# Reading a nanobody interface on an alginate lyase domain

The target is an alginate lyase domain-containing protein from Pararhizobium antarcticum, and the sequence shown may be just one domain of it. The binder is a nanobody (VHH) of 124 residues.

Target sequence: MIAETATVIADLGSDPLVARDDRADIIAWLTEIGSDTIIYFETSAGPKTRRNNHRFWAGLALAQIGRFTNNDGFVDWAEETYNLGVCQIDENGMLPLELDRGGYARNYHVYALRPLLATQHVLEGLGRHPETHCPGAIDRLRTTTTMAIADDGFFERLTGLRQVALPDENTYVSALRLNRLFVF

Starting nanobody: DVQLVESGGGLVQPGGSLRLSCAYSGSTSSIARLDWYRQAPGKERELVAGIMAKKINYADSTNYADSVKGRFTISRDSAKNTVYLQMNSLKPEDTAVYYCNAFVLANLRGYDYWGQGTQVTVSS

The two are predicted to dock like this:
Amino acid sequence: MIAETATVIADLGSDPLVARDDRADIIAWLTEIGSDTIIYFETSAGPKTRRNNHRFWAGLALAQIGRFTNNDGFVDWAEETYNLGVCQIDENGMLPLELDRGGYARNYHVYALRPLLATQHVLEGLGRHPETHCPGAIDRLRTTTTMAIADDGFFERLTGLRQVALPDENTYVSALRLNRLFVF
Amino acid sequence: DVQLVESGGGLVQPGGSLRLSCAYSGSTSSIARLDWYRQAPGKERELVAGIMAKKINYADSTNYADSVKGRFTISRDSAKNTVYLQMNSLKPEDTAVYYCNAFVLANLRGYDYWGQGTQVTVSS
Repeated sequence: MIAETATVIADLGSDPLVARDDRADIIAWLTEIGSDTIIYFETSAGPKTRRNNHRFWAGLALAQIGRFTNNDGFVDWAEETYNLGVCQIDENGMLPLELDRGGYARNYHVYALRPLLATQHVLEGLGRHPETHCPGAIDRLRTTTTMAIADDGFFERLTGLRQVALPDENTYVSALRLNRLFVF
Repeated sequence: DVQLVESGGGLVQPGGSLRLSCAYSGSTSSIARLDWYRQAPGKERELVAGIMAKKINYADSTNYADSVKGRFTISRDSAKNTVYLQMNSLKPEDTAVYYCNAFVLANLRGYDYWGQGTQVTVSS
């Protein structure tokens, strides 16, 4: 929800037809959301939520809000979140907290990969170099997740549990428009 | 490469118990999962129970086929490189060859290694 909202607003923010007064109100609203999101993850979120795909989507939202509002503090938090996420990727290209989702393990690896790739792209566009702490990790996750999409049985064999079907790719792309921007 | 050797099969009466063992050796650090499968004559091989070889999360690392839940228990002794299947309250439909399987992750690919199997017969 927050990442989807930030994606839509980022696209609207680059539209020259958006009136200047509306833009200022949007900036104020996004700044409040960004601040409240950081407060939630730093003070109230549970141990898994602070470190799993929920955090990664919040990181993407903060990257986009920070880009739109020109807020380095938000971009710093997004970069910290990216590094926290990619440094959890194990030697086999998997995220332990998403693997723990059992029959949803494949779904949540796909779901976790997208905000990490999107955040990396936004940060690079802002002149950041986010992959210095855990080099190669994001590529391992991408490789494993891509293979698991192509091989329906991979996560079933790994977890011993039948995997829930992936959402329709076009629906995912519409809801997660940022992933399409990274392909370019 | 991983080698697996099953033991503990045999003939048992309905309601009885057996404990199967599977000793695994070779490149054991790359094993992601250890499973027991079974195959009755004329039927497809089916998963019975599995255990993740390393604790990589906070949840239970075991899973069972519905037909054996509450009766069978998979366990592991990593120091002995052995996985066990305790089978209680055995029924004639549990009669099968039981296979140990290791699912190995190498070069971001998965590979299956199989033991030779051990016969379990539950006579009615």

Residues are numbered sequentially along each chain, not by an antibody scheme. Every structure and outcome here is a computed prediction, untested at the bench.

The target's site is largely helical. One stretch runs from Q88 to D100 and includes loop residues N92 and M94. Another contributes T143, T144, M147, F154, R157, L158 and T159, followed by G160 in a loop.

In the starting model, the nanobody's D35 and D112 form salt bridges with target R157, and its N101 adds a hydrogen bond. Binder residues R33, M52, Y58, N63, F103, L105 and L108 lie against the surrounding surface.

Every mutation is in the nanobody. Each variant is built on and compared with the reference, meaning the best design so far.

## Variant 1: A53N

What happens when a CDR2 alanine becomes a larger, polar asparagine?

Result: The variant ranks about the same, and the reference stays. Neither side chain keeps a lasting contact with the target, so the new amide has no evident partner there.

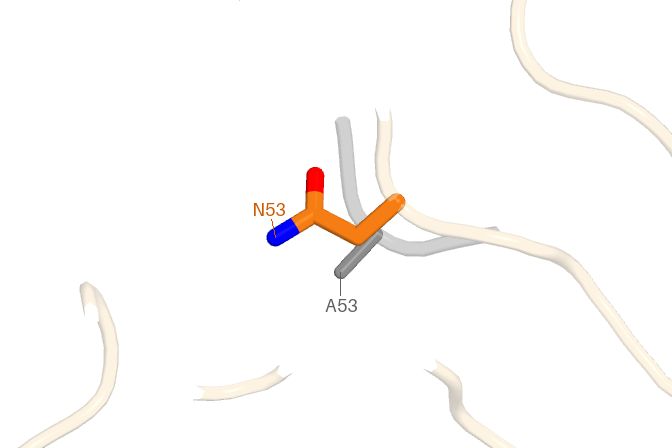
A53N, with the old binder overlaid on the new pose and no target residue near enough to draw; close-ups show old side chains in gray, new ones in orange and target residues in blue. Only one of the repeated predictions is pictured each time, with dashes for its possible hydrogen bonds; only those that persist from model to model count as bonds in the text.

## Variant 2: K54L and R109K

How does the design respond to leucine for lysine in CDR2, together with lysine for arginine in CDR3?

Result: Predicted affinity is higher, and both mutations are carried forward. K54 only grazes target E91, while L54 lightly brushes target L99 and L158. Position 109 stays clear of the target with either residue. A leucine plausibly suits those nonpolar neighbors, but the pair's effects cannot be separated.

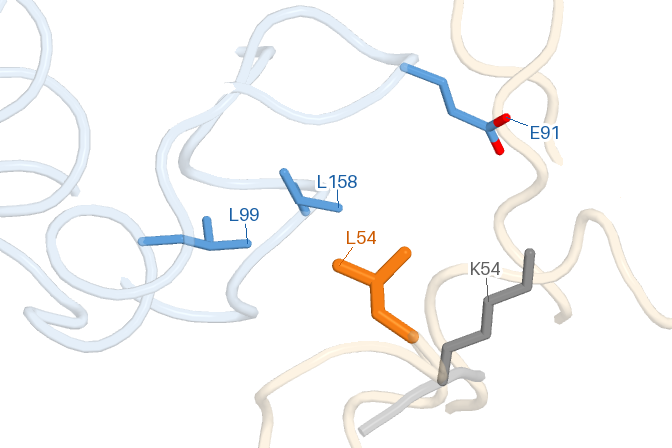
K54L with target residues E91, L99 and L158.

## Variant 3: R33K and K55G

What follows from a smaller positive group in CDR1 and the removal of a CDR2 side chain?

Result: This variant ranks better and becomes the reference. R33 lies against target L158 and T159 and hydrogen-bonds to the T159 backbone. K33 rests on L158 and bonds to that residue's backbone instead. Both sit near the like charge of target R157.

Position 55 has no regular target contact before or after. Elsewhere, binder Y58 gains contact and a hydrogen bond with target D90, while binder N63 loses its bond to the G160 backbone. This comparison alone cannot divide the credit.

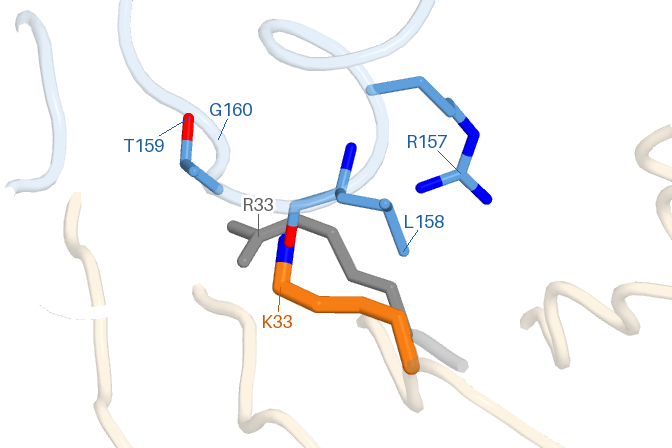
R33K with target residues R157, L158, T159 and G160.

## Variant 4: K33R

What if arginine returns to position 33 while G55 remains?

Result: Predicted affinity is lower, so K33 stays. The backbone hydrogen bond moves from target L158 back to T159. This single reversal shows that lysine is preferred here. Since both residues are positive, the difference probably lies in shape and hydrogen-bond geometry.

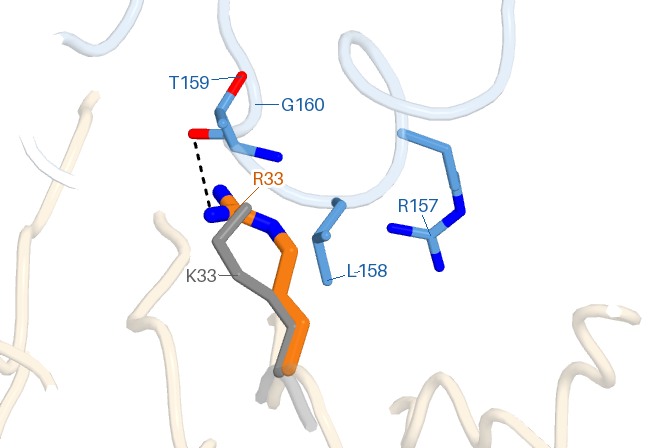
K33R with target residues R157, L158, T159 and G160.

## Variant 5: I56T

Does it matter if a CDR2 isoleucine becomes a smaller, more polar threonine?

Result: The ranking is essentially unchanged, and I56 is retained. Neither residue consistently reaches the target, which may explain the tolerance.

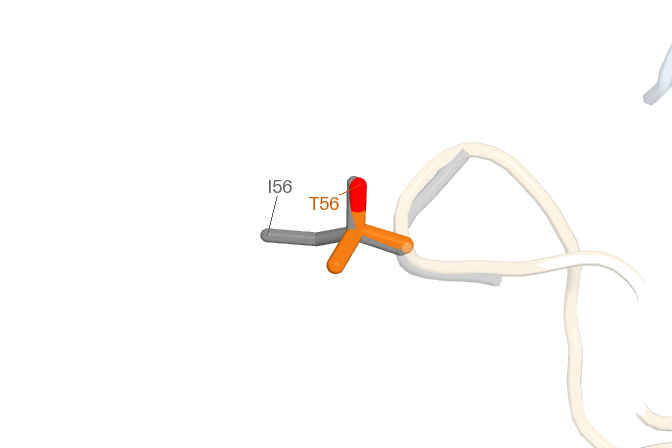
I56T, with no target residue near enough to draw.

## Variant 6: F103Q

What does a polar amide do in place of an aromatic ring in CDR3?

Result: The variant ranks far worse and is dropped. F103 lies against target R157 and L158, where a flat ring can cover both an arginine side chain and a leucine. With glutamine, the complex cannot be modelled reliably. Losing that nonpolar cover is a likely cause, though the new contacts are unknown.

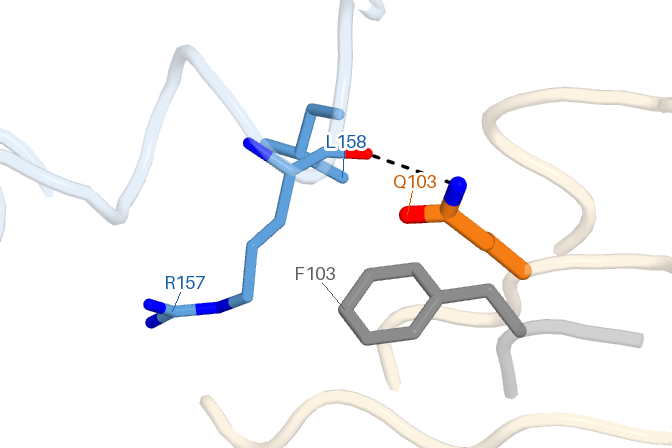
F103Q with target residues R157 and L158.

## Variant 7: L105T

How does threonine fare in place of a CDR3 leucine?

Result: Predicted affinity is much lower, and L105 stays. The leucine nestles against target N92, F154 and L158, while the variant has no trustworthy binding arrangement. Threonine is shorter and more polar, so it may fail to fill this mostly hydrophobic spot.

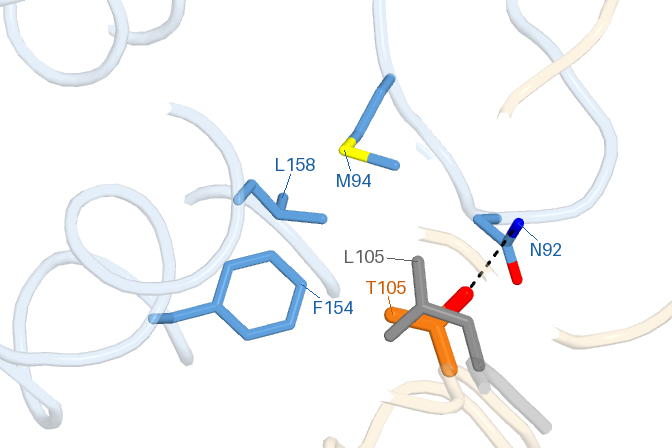
L105T with target residues N92, M94, F154 and L158.

## Variant 8: Y58E and L108R

What comes of adding a negative charge in CDR2 and a positive one in CDR3?

Result: The pair ranks worse, and neither mutation is kept. Y58 hydrogen-bonds to target D90 and lies against D90, P96 and L99, whereas E58 holds no contact. L108 meets target N92 and T143, and R108 shifts to T143 and T144, hydrogen-bonding to the latter.

Binder M52 and I56 gain contacts with target L158 and P96, respectively, while binder L54 leaves target M94. The lost tyrosine contacts may outweigh the gains, but either mutation could be responsible.

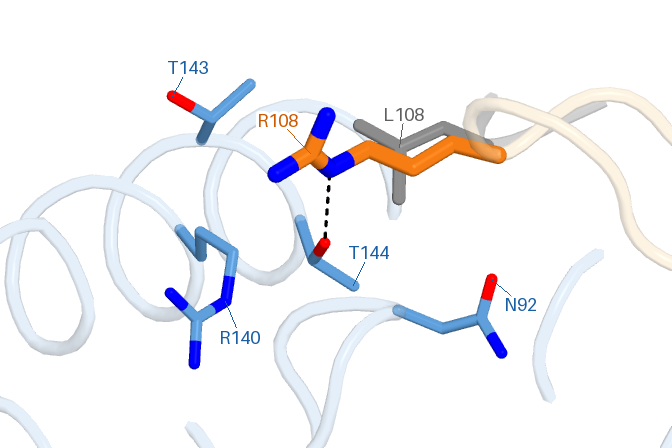
L108R with target residues N92, R140, T143 and T144.

## Variant 9: A53N

What does asparagine at CDR2 position 53 do in the current reference?

Result: Predicted affinity is much higher, and this variant becomes the reference. Position 53 still has no lasting target contact, but other binder residues rearrange. L47 reaches target G160, M52 reaches L158, and L54 trades M94 for P96. Y58 leaves target D90 and now hydrogen-bonds to Q88.

The asparagine may act indirectly through the shape of CDR2, though the contacts do not establish how. The same mutation made little difference before positions 33, 54, 55 and 109 changed, so its value depends on the surrounding sequence.

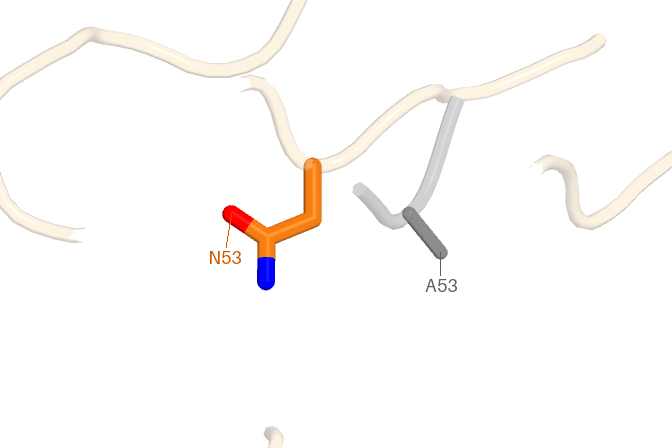
A53N, with no target residue near enough to draw.

## Variant 10: Y58N

What happens when the CDR2 tyrosine alone is exchanged for asparagine?

Result: It ranks far worse, so Y58 remains. The tyrosine rests on target P96 and L97 while hydrogen-bonding to Q88, and N58 keeps none of this. Binder I56 picks up P96, but binder L47 loses G160. Asparagine can also form hydrogen bonds, yet it apparently lacks the reach and broad ring this surface favors.

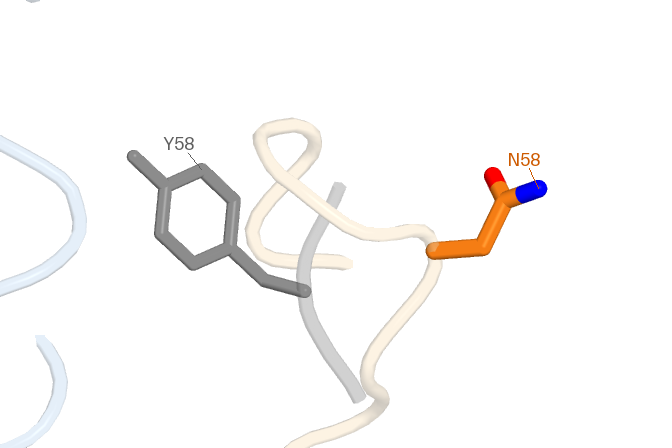
Y58N, with the old binder overlaid on the new pose and no target residue near enough to draw.

## Variant 11: D35E and F103W

How does the interface take a longer acid in CDR1 and a larger aromatic ring in CDR3?

Result: Predicted affinity is far lower, and both mutations are discarded. E35 preserves the salt bridge to target R157 and also presses against it. W103 keeps R157 and L158 and adds F154.

Binder K33 gains a bond to the R157 backbone and no longer sits near its charge. Binder N63 gains target G160, while L47 loses G160 and M52 loses T159. These contacts do not readily explain so large a drop. Crowding around R157 is possible, but neither mutation is tested alone.

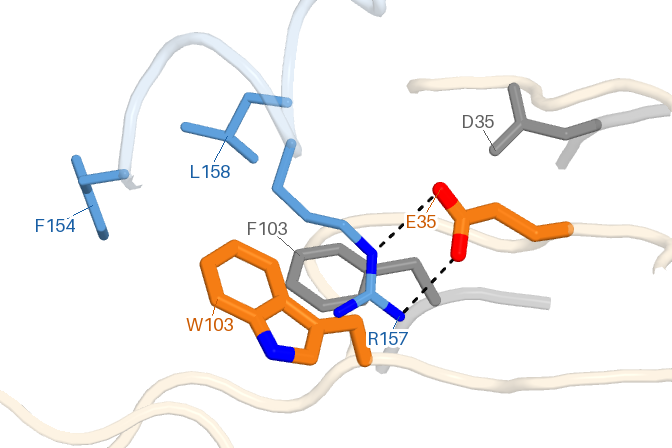
F103W and D35E with target residues F154, R157 and L158.

## Variant 12: L108A

What is the effect of trimming CDR3 position 108 to a methyl group?

Result: The variant ranks worse, and the reference holds. L108 now sits against target T144 and M147, whereas alanine only skims those residues and F154. The leucine probably supplies useful nonpolar bulk.

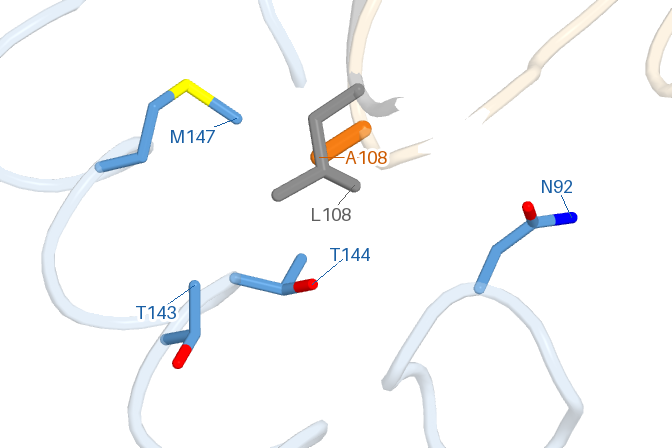
L108A with target residues N92, T143, T144 and M147.

## Variant 13: A32G

What changes when a CDR1 alanine gives up its methyl group?

Result: Predicted affinity is much lower, so A32 is kept. Both residues make only glancing contact with target L158, which leaves the drop unexplained. Glycine's flexibility might unsettle the loop that presents K33.

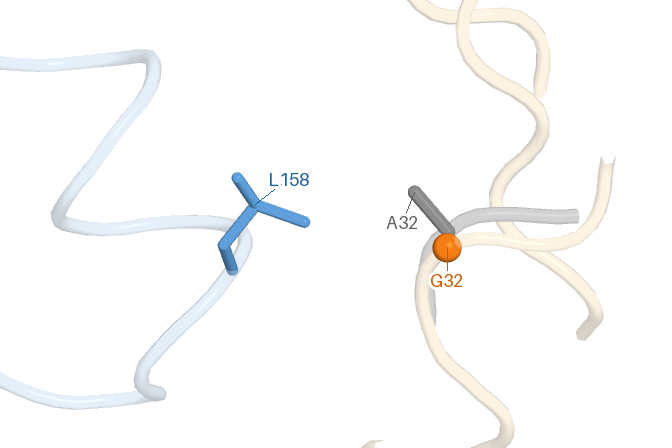
A32G with target residue L158.

## Variant 14: L54D and L108W

How does an aspartate in CDR2 combine with a tryptophan in CDR3?

Result: Together they rank far worse, and both leucines stay. In the reference, L54 lies against target P96, L99 and D100, and L108 against T144 and M147. The variant's placement is too uncertain to read. Aspartate could be repelled by D100 and suit its nonpolar neighbors poorly, or tryptophan could be too large.

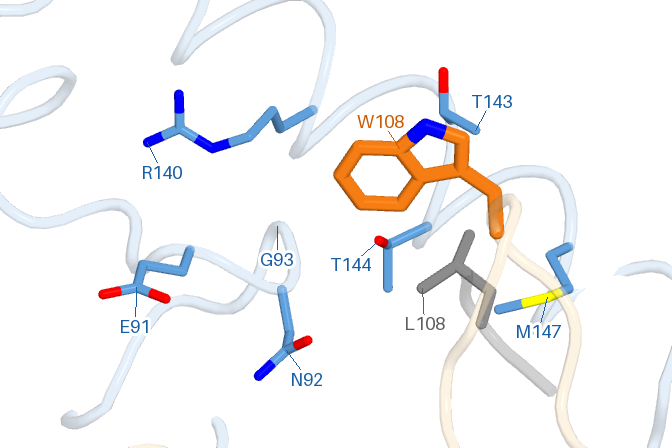
L108W with target residues E91, N92, G93, R140, T143, T144 and M147.

## Variant 15: D35N and Y58R

What follows from neutralizing the CDR1 aspartate and placing arginine at CDR2 position 58?

Result: Predicted affinity is far lower, and the reference is unchanged. No dependable complex emerges. Asparagine cannot reproduce D35's salt bridge to target R157, and arginine lacks the ring that Y58 sets against P96 and L97 beside Q88. Either loss could contribute.

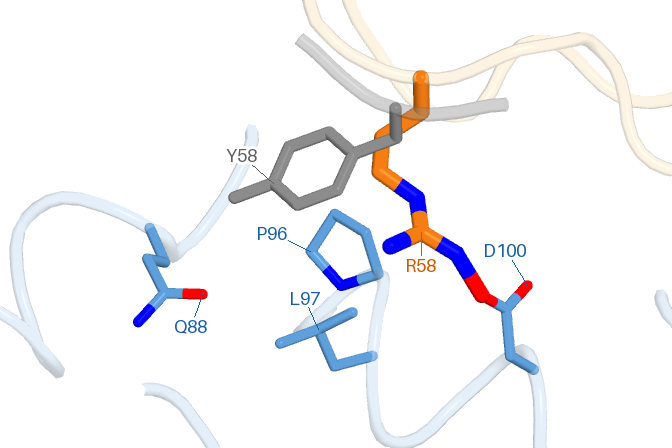
Y58R with target residues Q88, P96, L97 and D100.

## Variant 16: Y58R and L105M

What if that arginine is paired instead with methionine in CDR3?

Result: This combination ranks far worse and is not adopted. Again the model finds no convincing arrangement. Both Y58's contacts and L105's fit against target N92 and F154 are at stake. Y58R is shared with the previous variant, which makes it a suspect, but methionine's own effect is unknown.

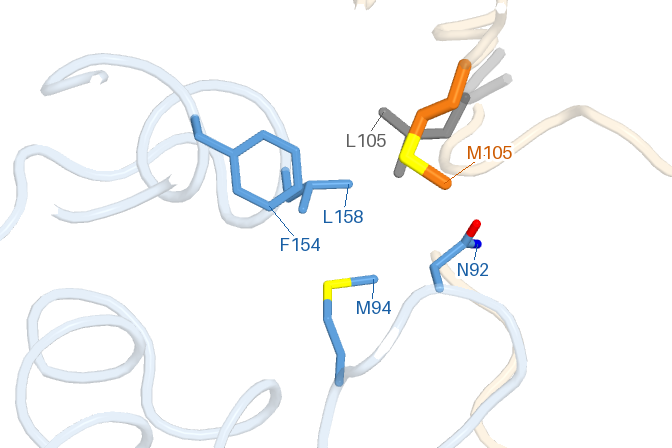
L105M, with the variant overlaid on the earlier design's pose, alongside target residues N92, M94, F154 and L158.

## The final design

The best design overall is variant 9, carrying R33K, A53N, K54L, K55G and R109K. It ranks far better than the start, and its interface is predicted with confidence.

Final nanobody: DVQLVESGGGLVQPGGSLRLSCAYSGSTSSIAKLDWYRQAPGKERELVAGIMNLGINYADSTNYADSVKGRFTISRDSAKNTVYLQMNSLKPEDTAVYYCNAFVLANLKGYDYWGQGTQVTVSS

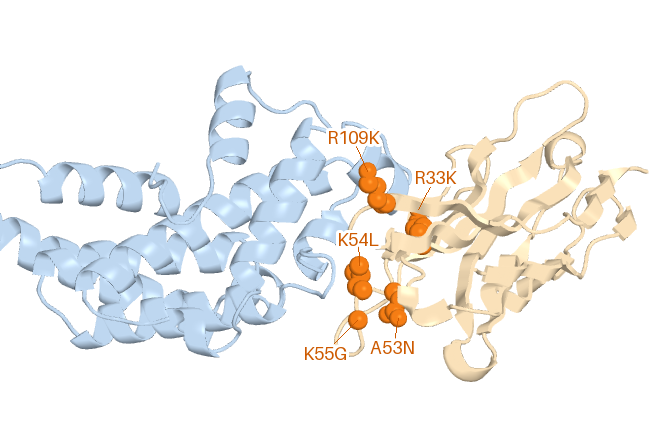
The whole final complex, with the target in pale blue, the binder in pale orange and side chains that differ from the start as orange spheres.

## What this target wants from a binder

The predictions favor surrounding target R157 with the binder's acidic D35 and D112, hydrogen-bonding N101 and aromatic F103. D112 and N101 are never varied, so their importance is inferred from contacts alone. Nearby, lysine is preferred to arginine at binder position 33, and alanine to glycine at 32.

Around that center, the models favor medium-sized hydrophobic side chains: binder L105 against target N92 and F154, L108 against T144 and M147, and M52 and L54 around L99. Binder Y58 supplies a ring for target P96 and L97 and a hydrogen bond for Q88. Framework residues L47, S61 and N63 meet target G160, D100 and T159, respectively. N53 helps in the final CDR2 setting without a lasting contact of its own.

The predictions argue against smaller polar residues at binder positions 58, 103 and 105, and against trimming 32 or 108. Added charges at 54, 58 or 108, extra bulk at 35, 103 or 108, and neutralizing D35 also fare poorly, though only ever in paired mutations.